Target, a hemerythrin HHE cation-binding region from Rhodospirillum rubrum: MEKSTSPAVDGRSASRSGAPWTGAAPWRPLIWLDVYSVGDPLLDDDHRRLMEEINHLGAALINQIAPVSEALIAPLKRLAHQEAEHNLREEAILAQLGYPGLEDHRAEHRQLESGLGALVESLIPQGPIEPEILADLLKDWFVRHVLGQDMRYKTYVLEGRERAAPPRPPLAQPKT
Starting binder, a minibinder of 65 residues: MSARDLSEEDQRDLISLAKRLAAAADKASASLRDFLFSYIRQILADVFGEPGLTPEEIREKLRRQ

Structure prediction before any mutation:
Amino acid sequence: MEKSTSPAVDGRSASRSGAPWTGAAPWRPLIWLDVYSVGDPLLDDDHRRLMEEINHLGAALINQIAPVSEALIAPLKRLAHQEAEHNLREEAILAQLGYPGLEDHRAEHRQLESGLGALVESLIPQGPIEPEILADLLKDWFVRHVLGQDMRYKTYVLEGRERAAPPRPPLAQPKT
Amino acid sequence: MSARDLSEEDQRDLISLAKRLAAAADKASASLRDFLFSYIRQILADVFGEPGLTPEEIREKLRRQ
């Protein structure tokens, strides 16, 4: 049973001429896998939207030659807002289901939100984080916190929803 | 994914990221530096099972890698 990833990420070794610091292998977007599902269609849709935003922002960061600009700050602020809104929905669903780990999960969410807020505030033209580093950080941040930590509640969500009551579809959002 | 389930390649990638974040922290304001070291601490806890490291301990740990 092979779980190892491919060796495609062995990284560029040292500096052959013309290769400034670029880190490891070419940056690659996240790909949604069915095993990432947490058992709730609304939350899965949120996670896919977050992943898509990270992929879009990461690609823009990797292709940027100039320092971070205002055009990149707004997408990062949008990501922070989307993550906070998703966290509230997730916490509400878990609370309705009576998930016993809810308070620890809320604390994890507050830490994630605080960290992303610090990144937004650090994006200034002379800031210390290179675009390539930020792109890698955002990807790892998504995998580590959103997909990894959320798996702890998946079995509870699936079993709770299957036994307690039929799923209720989300109400239509009549917002303008 | 919990600590110790990481492949060798994943560990190397995470250590590489941690080193780059530590270098950025040297140039950062205090608030950004605190966040970066908090994140590096999470990486090192996942890779080595060593929570609670100070920034000096983090730099020494990363230097040995």
């Amino acid at each position: 049973m092979e779980k190892s990833t491919s060796p495609a990420v062995d990284g560029r070794s040292a500096s052959r001429s013309g290769a400034p610091w670029t880190g490891a292998a070419p940056w690659r977007p996240l790909i949604w896998l069915d095993v990432y599902s947490v058992g709730d269609p609304l939350l899965d849709d949120d996670h896919r939207r977050l992943m898509e935003e990270i992929n879009h922002l990461g690609a823009a960061l990797i292709n940027q030659i100039a320092p971070v600009s205002e055009a990149l700050i707004a997408p990062l602020k949008r990501l922070a807002h989307q993550e906070a809104e998703h966290n509230l929905r997730e916490e509400a669903i878990l609370a309705q289901l009576g998930y016993p780990g809810l308070e620890d999960h809320r604390a994890e969410h507050r830490q994630l939100e605080s960290g992303l807020g610090a990144l937004v505030e650090s994006l200034i033209p002379q800031g210390p984080i290179e675009p390539e580093i930020l792109a890698d950080l955002l990807k790892d941040w998504f995998v580590r916190h959103v997909l990894g930590q959320d798996m702890r509640y998946k079995t509870y969500v699936l079993e709770g929803r299957e036994r307690a009551a039929p799923p209720r579809p989300p109400l239509a959002q009549p917002k303008t | 994914m919990s600590a110790r389930d990481l492949s060798e390649e994943d560990q190397r990638d995470l250590i590489s990221l941690a080193k780059r974040l530590a270098a950025a922290a040297d140039k950062a304001s205090a608030s950004l530096r605190d966040f970066l070291f908090s994140y590096i601490r999470q990486i090192l806890a996942d890779v080595f099972g060593e929570p609670g490291l100070t920034p000096e301990e983090i730099r020494e740990k990363l230097r040995r890698q």

Hemerythrin-like domains are helical bundles, best known for binding metal ions. The binder sits against two stretches of target helix, roughly Gln111 to Ser122 and Ile133 to Gln149, and against two loops, one around Trp21 and one around Pro128. The surface is mixed: Leu119, Ile129, Ile133 and Leu137 are greasy, while Glu121, Asp136, Asp140 and Arg144 carry charge.

The binder meets it with two helices. On helix 1, Leu17 touches target Asp140, Arg20 forms a salt bridge with Asp136, and Leu21 rests on Leu137. On helix 2, Leu32 and Leu36 reach Ile129, Phe35 covers Gly115 and Leu119, Tyr39 contacts Leu137, Asp140 and Trp141, and Asp46 pairs with Arg144. Between the helices, Ala28 meets Pro128.

Nothing here was measured in a laboratory: the structures are models, and every effect on binding is a prediction.

Step 1 edits a loop residue near the start of the binder: R4F. Verdict: a binder predicted to be equivalent, so the baseline stays as it is. Arg4 has no lasting contact with the target. Phe4 gains one, against target Leu147, and the modelled pose shifts. A greasy ring meeting a greasy side chain is reasonable chemistry, but here it appears to add little.

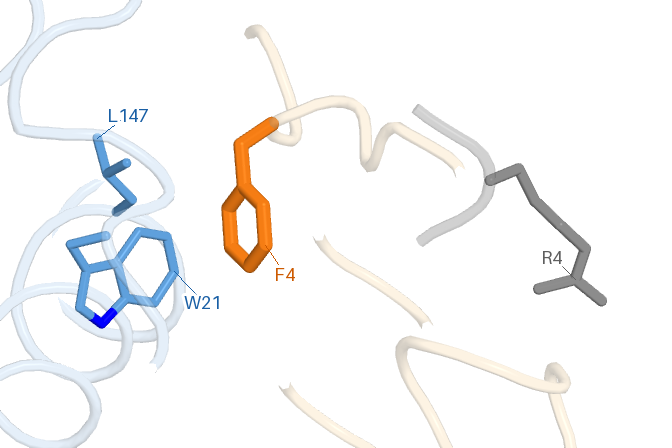
R4F, with the old side chain in gray, the new one in orange and target residues Trp21 and Leu147 in blue, the old binder being laid onto the new pose. Dashes in these pictures mark polar contacts in a single prediction; only those that persist from model to model count as bonds in the text.

Step 2 makes two edits together, A28Y/F35Y, one in the loop between the helices and one on helix 2. Their predicted effect on binding, judged against the baseline, is a large reduction, and neither is kept. In the baseline, Ala28 lies against target Pro128 and Phe35 against Gly115 and Leu119. With both tyrosines in place, the model finds no dependable placement for the binder, so there are no new contacts to read. Tyrosine brings a polar hydroxyl to a greasy contact at 35 and much more bulk at 28; either may be at fault, and the pair can't say which.

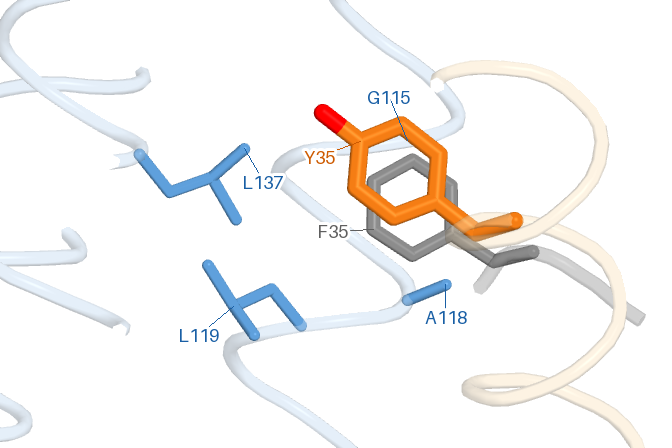
F35Y, shown with target residues Gly115, Ala118, Leu119 and Leu137.

Step 3 returns to position 35 and adds one on helix 1: L17V/F35T. With this pair applied, binding is predicted to go down, again by a large margin, and the baseline stands. Leu17 touches target Asp140 and Phe35 covers Gly115 and Leu119; in the variant, neither new side chain has a pose that can be trusted. Both edits shrink a greasy side chain, which probably leaves less surface buried, but the blame can't be divided between them.

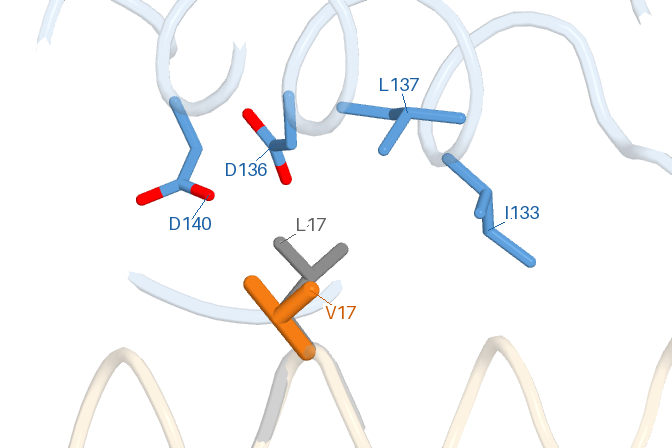
L17V, laid onto the earlier design's pose, with target residues Ile133, Asp136, Leu137 and Asp140.

Step 4 edits the middle of helix 2: Y39Q. The predicted affinity is at parity, and the baseline keeps its tyrosine. Tyr39 touches target Leu137, Asp140 and Trp141, with hydrogen bonds to Asp140 and to the backbone of Trp141. Gln39 keeps only the contact with Leu137. The pose shifts, and Ala28 loses its hold on Pro128. So much lost contact would suggest a weaker binder, and the contacts don't explain why the prediction stays level.

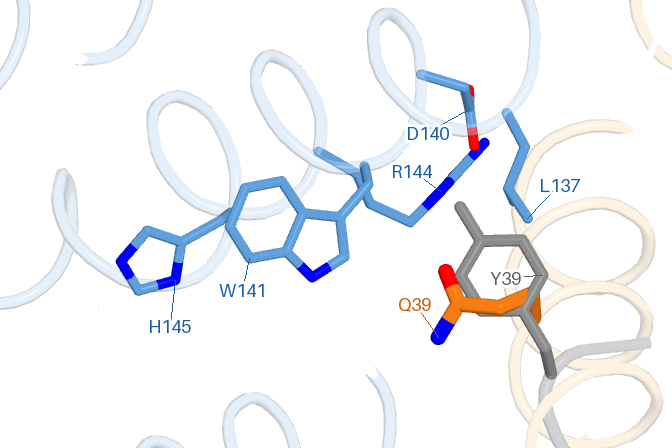
Y39Q, shown with target residues Leu137, Asp140, Trp141, Arg144 and His145.

Step 5 pairs an edit on helix 1 with one on helix 2: D10E/Q42H. Binding is predicted to hold, and the baseline is unchanged. Residue 10 has no steady target contact as either Asp or Glu, two side chains with the same charge. Gln42 gives up a hydrogen bond to target His145, and His42 has only a glancing contact with Arg144. That hydrogen bond may be worth little, though a pair of edits can hide effects that cancel.

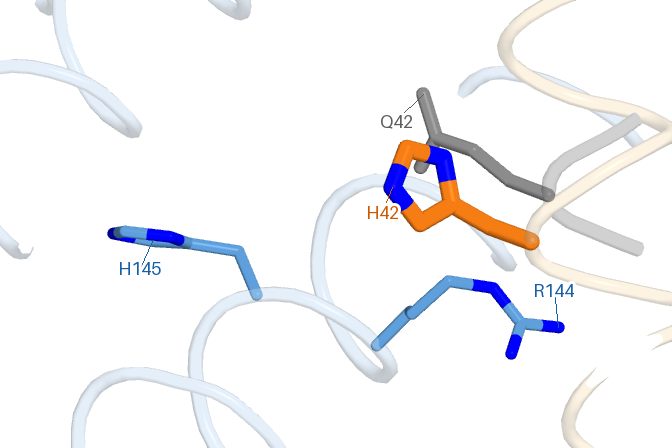
Q42H, shown with target residues Arg144 and His145.

Step 6 edits the start of helix 2: S31R. Verdict: a binder predicted to be improved, and S31R joins the baseline. Ser31 makes no steady contact. Arg31 reaches the target in three ways: a hydrogen bond to the backbone of Ser114, contact with Ala118, and a salt bridge with Glu121. The likely reason is charge and length, since a long, positive side chain can meet an acidic residue that serine can't reach.

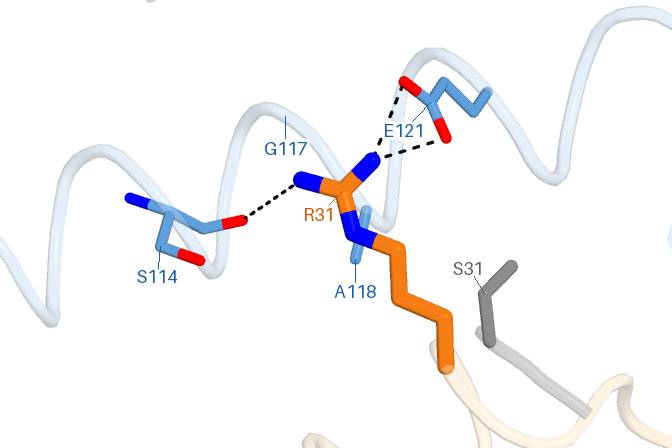
S31R, shown with target residues Ser114, Gly117, Ala118 and Glu121.

Step 7 comes back to position 39, now on the S31R baseline: Y39H. Its predicted effect on binding is an improvement, and the histidine is carried forward. Tyr39 touches target Leu137, Asp140 and Trp141 and hydrogen-bonds to Asp140 and to the backbone of both Asp140 and Trp141. His39 keeps all three neighbors and a hydrogen bond to Asp140, but loses the backbone ones. Nearby, Phe35 gains contact with Trp141, and Leu32 trades Ser122 for Leu119. Histidine is both aromatic and polar, which plausibly suits a spot with a tryptophan beside an aspartate.

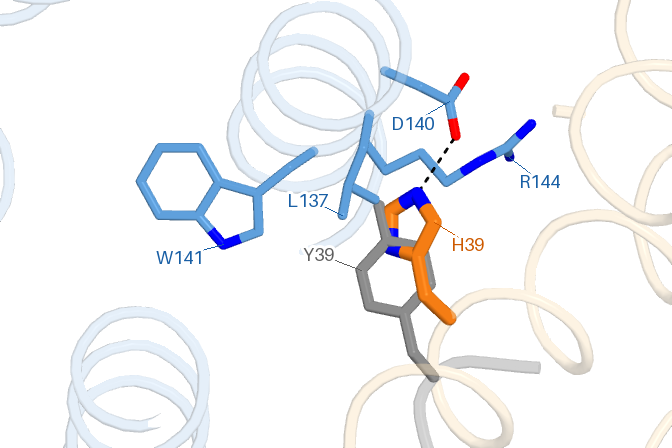
Y39H, shown with target residues Leu137, Asp140, Trp141 and Arg144.

Step 8 edits the face of helix 1: L21R. If it is applied, binding is predicted to go down sharply, so Leu21 stays. The leucine rests on target Leu137. With arginine there, the model gives no reliable pose. A charged side chain is probably a poor partner for that greasy contact, even with acidic residues not far away.

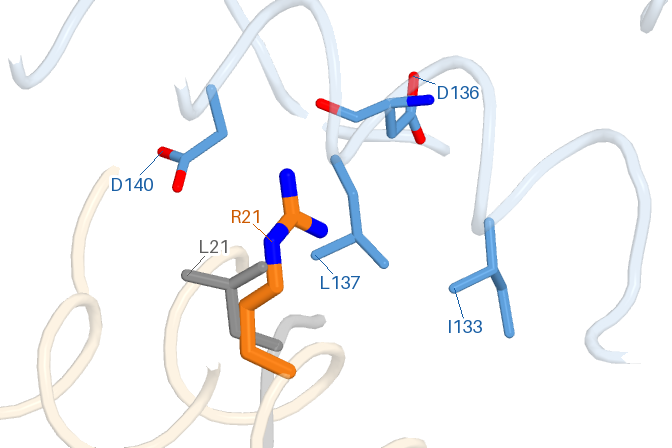
L21R, shown with target residues Ile133, Asp136, Leu137 and Asp140.

Step 9 tries a milder swap at the same position: L21M. The prediction is a loss of affinity, plain but smaller than with arginine, and the baseline holds. Met21 still touches target Leu137, and the shifted pose even gains contacts elsewhere: Asp10 hydrogen-bonds to the backbone of Ala19, and Asp13 meets Thr22. The listed contacts therefore don't account for the loss. They do show that counting contacts is not enough.

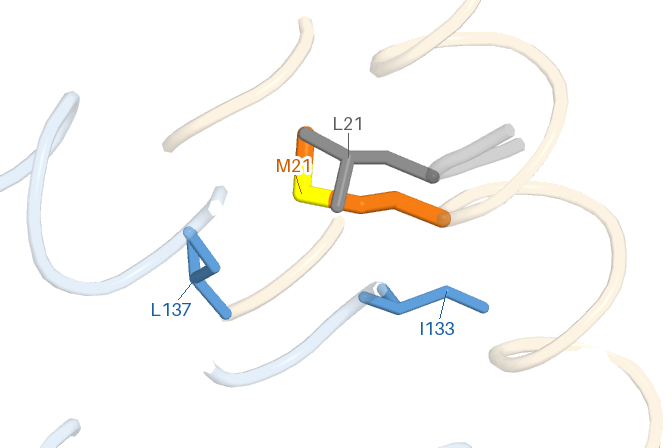
L21M, shown with target residues Ile133 and Leu137.

Step 10 makes two edits on helix 1: D13F/K27R. Binding is predicted to improve, and both edits enter the baseline. Asp13 has no steady contact; Phe13 lies against target Gly23 and Asp136. Lys27 only grazes Pro128, whereas Arg27 rests on it and hydrogen-bonds to the backbone of Gly127 and Pro128. The pose also shifts so that Met1 and Leu14 reach Trp21 and Ala28 meets Pro128. Replacing an acid near Asp136 may ease repulsion, but the gain belongs to the pair, not to either edit alone.

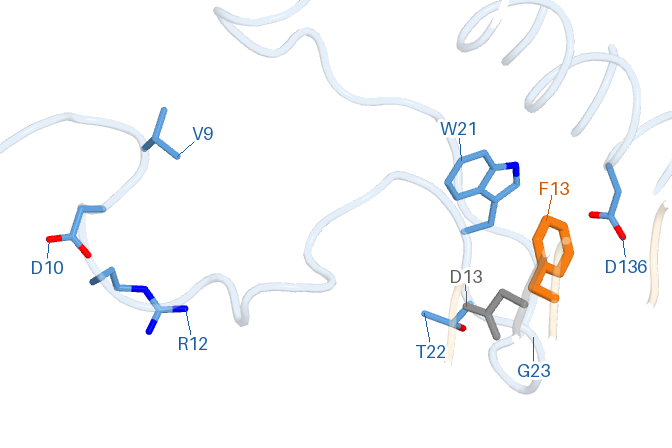
D13F, shown with target residues Val9, Asp10, Arg12, Trp21, Thr22, Gly23 and Asp136.

Step 11 edits one residue on each helix: L17K/H39F. Verdict: a binder predicted to be badly impaired, and the baseline remains. Leu17 touches target Asp136 and Asp140; Lys17 forms a salt bridge with Asp140. Phe39 keeps Leu137 and Asp140 and adds Arg144, but loses Trp141 and the hydrogen bond to Asp140. Arg20 also swaps its salt bridge from Asp136 to Glu130, and Met1 leaves Trp21. A new salt bridge clearly doesn't guarantee a gain. Phenylalanine can't replace histidine's side-chain hydrogen bond, which may contribute, but the two edits aren't separated.

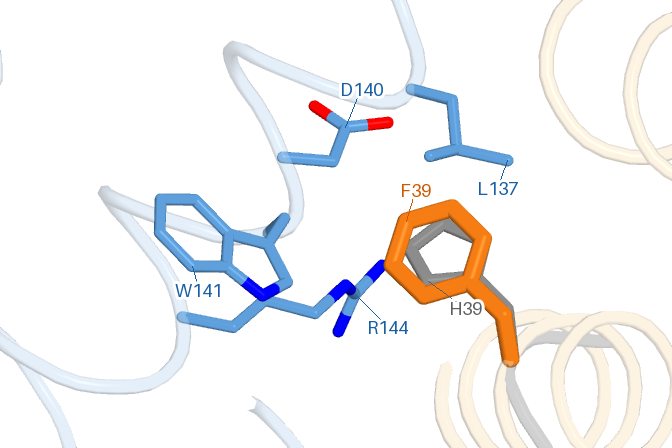
H39F, the old binder laid onto the new pose, with target residues Leu137, Asp140, Trp141 and Arg144.

Step 12 brings another pair: D10E/Q42E. The predicted effect is neutral, and the baseline is kept. Asp10 now touches target Trp21, and Glu10 loses that contact. At 42, glutamine brushes Arg144 and Gln149, and glutamate brushes only Arg144. Met1 also leaves Trp21, Arg31 loses its hydrogen bond to Ser114, and Leu32 leaves Leu119. The contacts don't explain why these losses cost nothing overall.

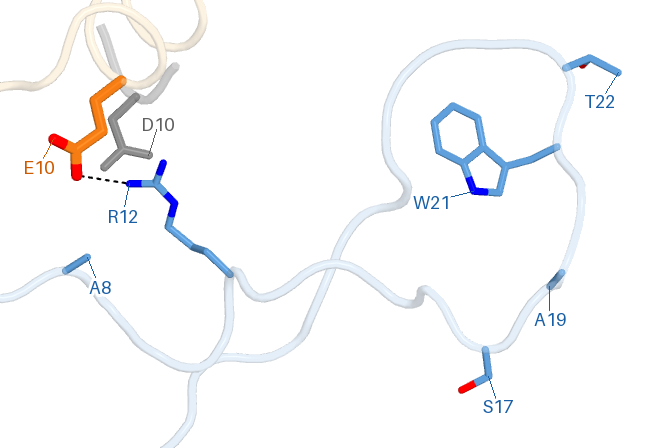
D10E, shown with target residues Ala8, Arg12, Ser17, Ala19, Trp21 and Thr22.

Step 13 edits both sides of the loop between the helices: R27M/L32V. With both applied, binding is predicted to go down, a plain loss, and neither is kept. Arg27 loses its contact with target Pro128 and its hydrogen bonds to the backbone there, and Met27 finds no steady replacement. Leu32 touches Ala118, Leu119 and Ile129, while the smaller Val32 keeps only Ala118. Lost polar contact and lost greasy surface could each contribute.

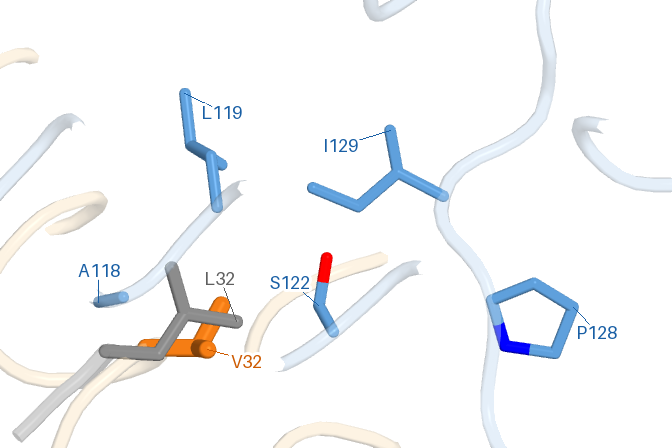
L32V, shown with target residues Ala118, Leu119, Ser122, Pro128 and Ile129.

Step 14 repeats an earlier edit on the newer baseline: R4F. Predicted affinity is again at parity, and Arg4 stays. Phe4 now touches target Ala19, Pro20, Trp21 and Leu147, while Met1 loses Trp21. One greasy contact may partly stand in for another.

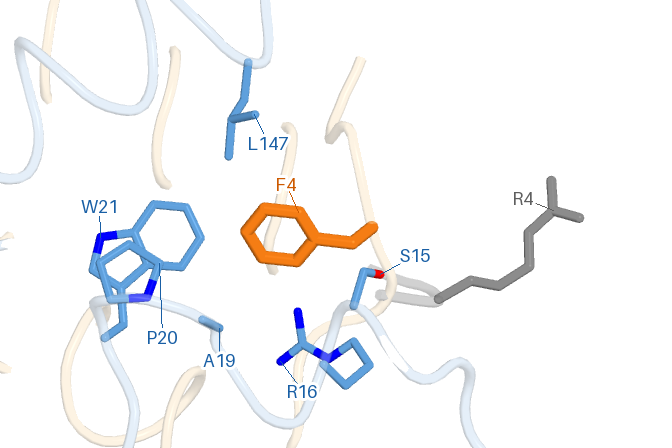
R4F on the newer baseline, the old binder laid onto the new pose, with target residues Ser15, Arg16, Ala19, Pro20, Trp21 and Leu147.

Step 15 edits position 32 alone: L32Y. Binding is predicted to worsen by a large margin, and the leucine stays. Tyr32 keeps target Leu119 and gains Ser122, but loses Ala118 and Ile129. The pose shifts, and Met1 and Leu14 leave Trp21 while Phe13 leaves Gly23. Tyrosine is larger and more polar than leucine, and probably fits this greasy patch poorly.

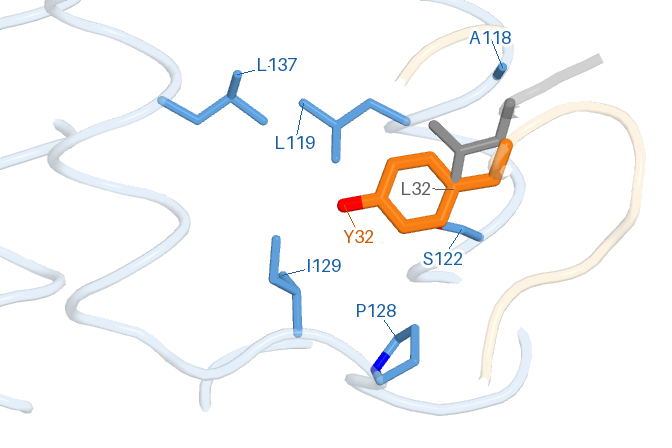
L32Y, shown with target residues Ala118, Leu119, Ser122, Pro128, Ile129 and Leu137.

The best design overall is therefore the baseline set at step 10, carrying S31R, Y39H, D13F and K27R, with a large predicted gain over the start.

Final binder: MSARDLSEEDQRFLISLAKRLAAAADRASARLRDFLFSHIRQILADVFGEPGLTPEEIREKLRRQ

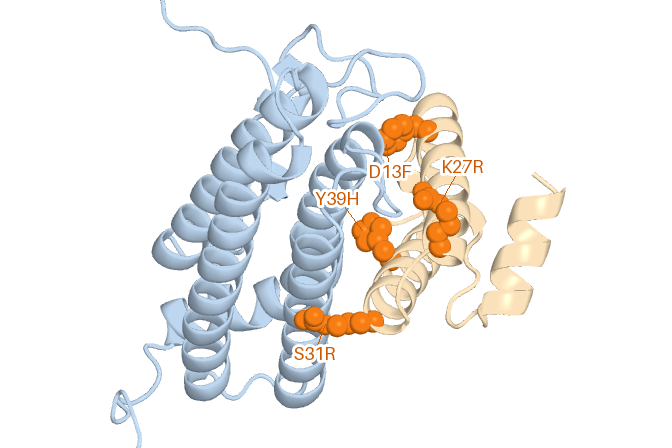
The whole final complex, with the target in pale blue, the binder in pale orange and the side chains that differ from the start as orange spheres.

What does this target want from a binder? The predictions favor a greasy core with polar contacts around it. Position 21 should stay leucine, since arginine and even methionine are predicted to do worse. Position 32 also favors leucine: tyrosine alone is costly, and valine lost ground in a pair. Phe35 and Leu17 look worth keeping, though every edit to them came with another, so that advice is less certain.

Around that core, position 31 favors a long, positive side chain that can reach Glu121. Position 39 favors histidine, which offers both a ring and a hydrogen bond to Asp140; glutamine merely matched tyrosine, and phenylalanine was tested only beside L17K. Phe13 and Arg27 are favored as a pair, near Gly23 and Pro128 respectively. Positions 4, 10 and 42 seem tolerant, the last two judged only in pairs. The main things to avoid are charge at position 21, tyrosine at 32, and the assumption that an added contact or salt bridge must help.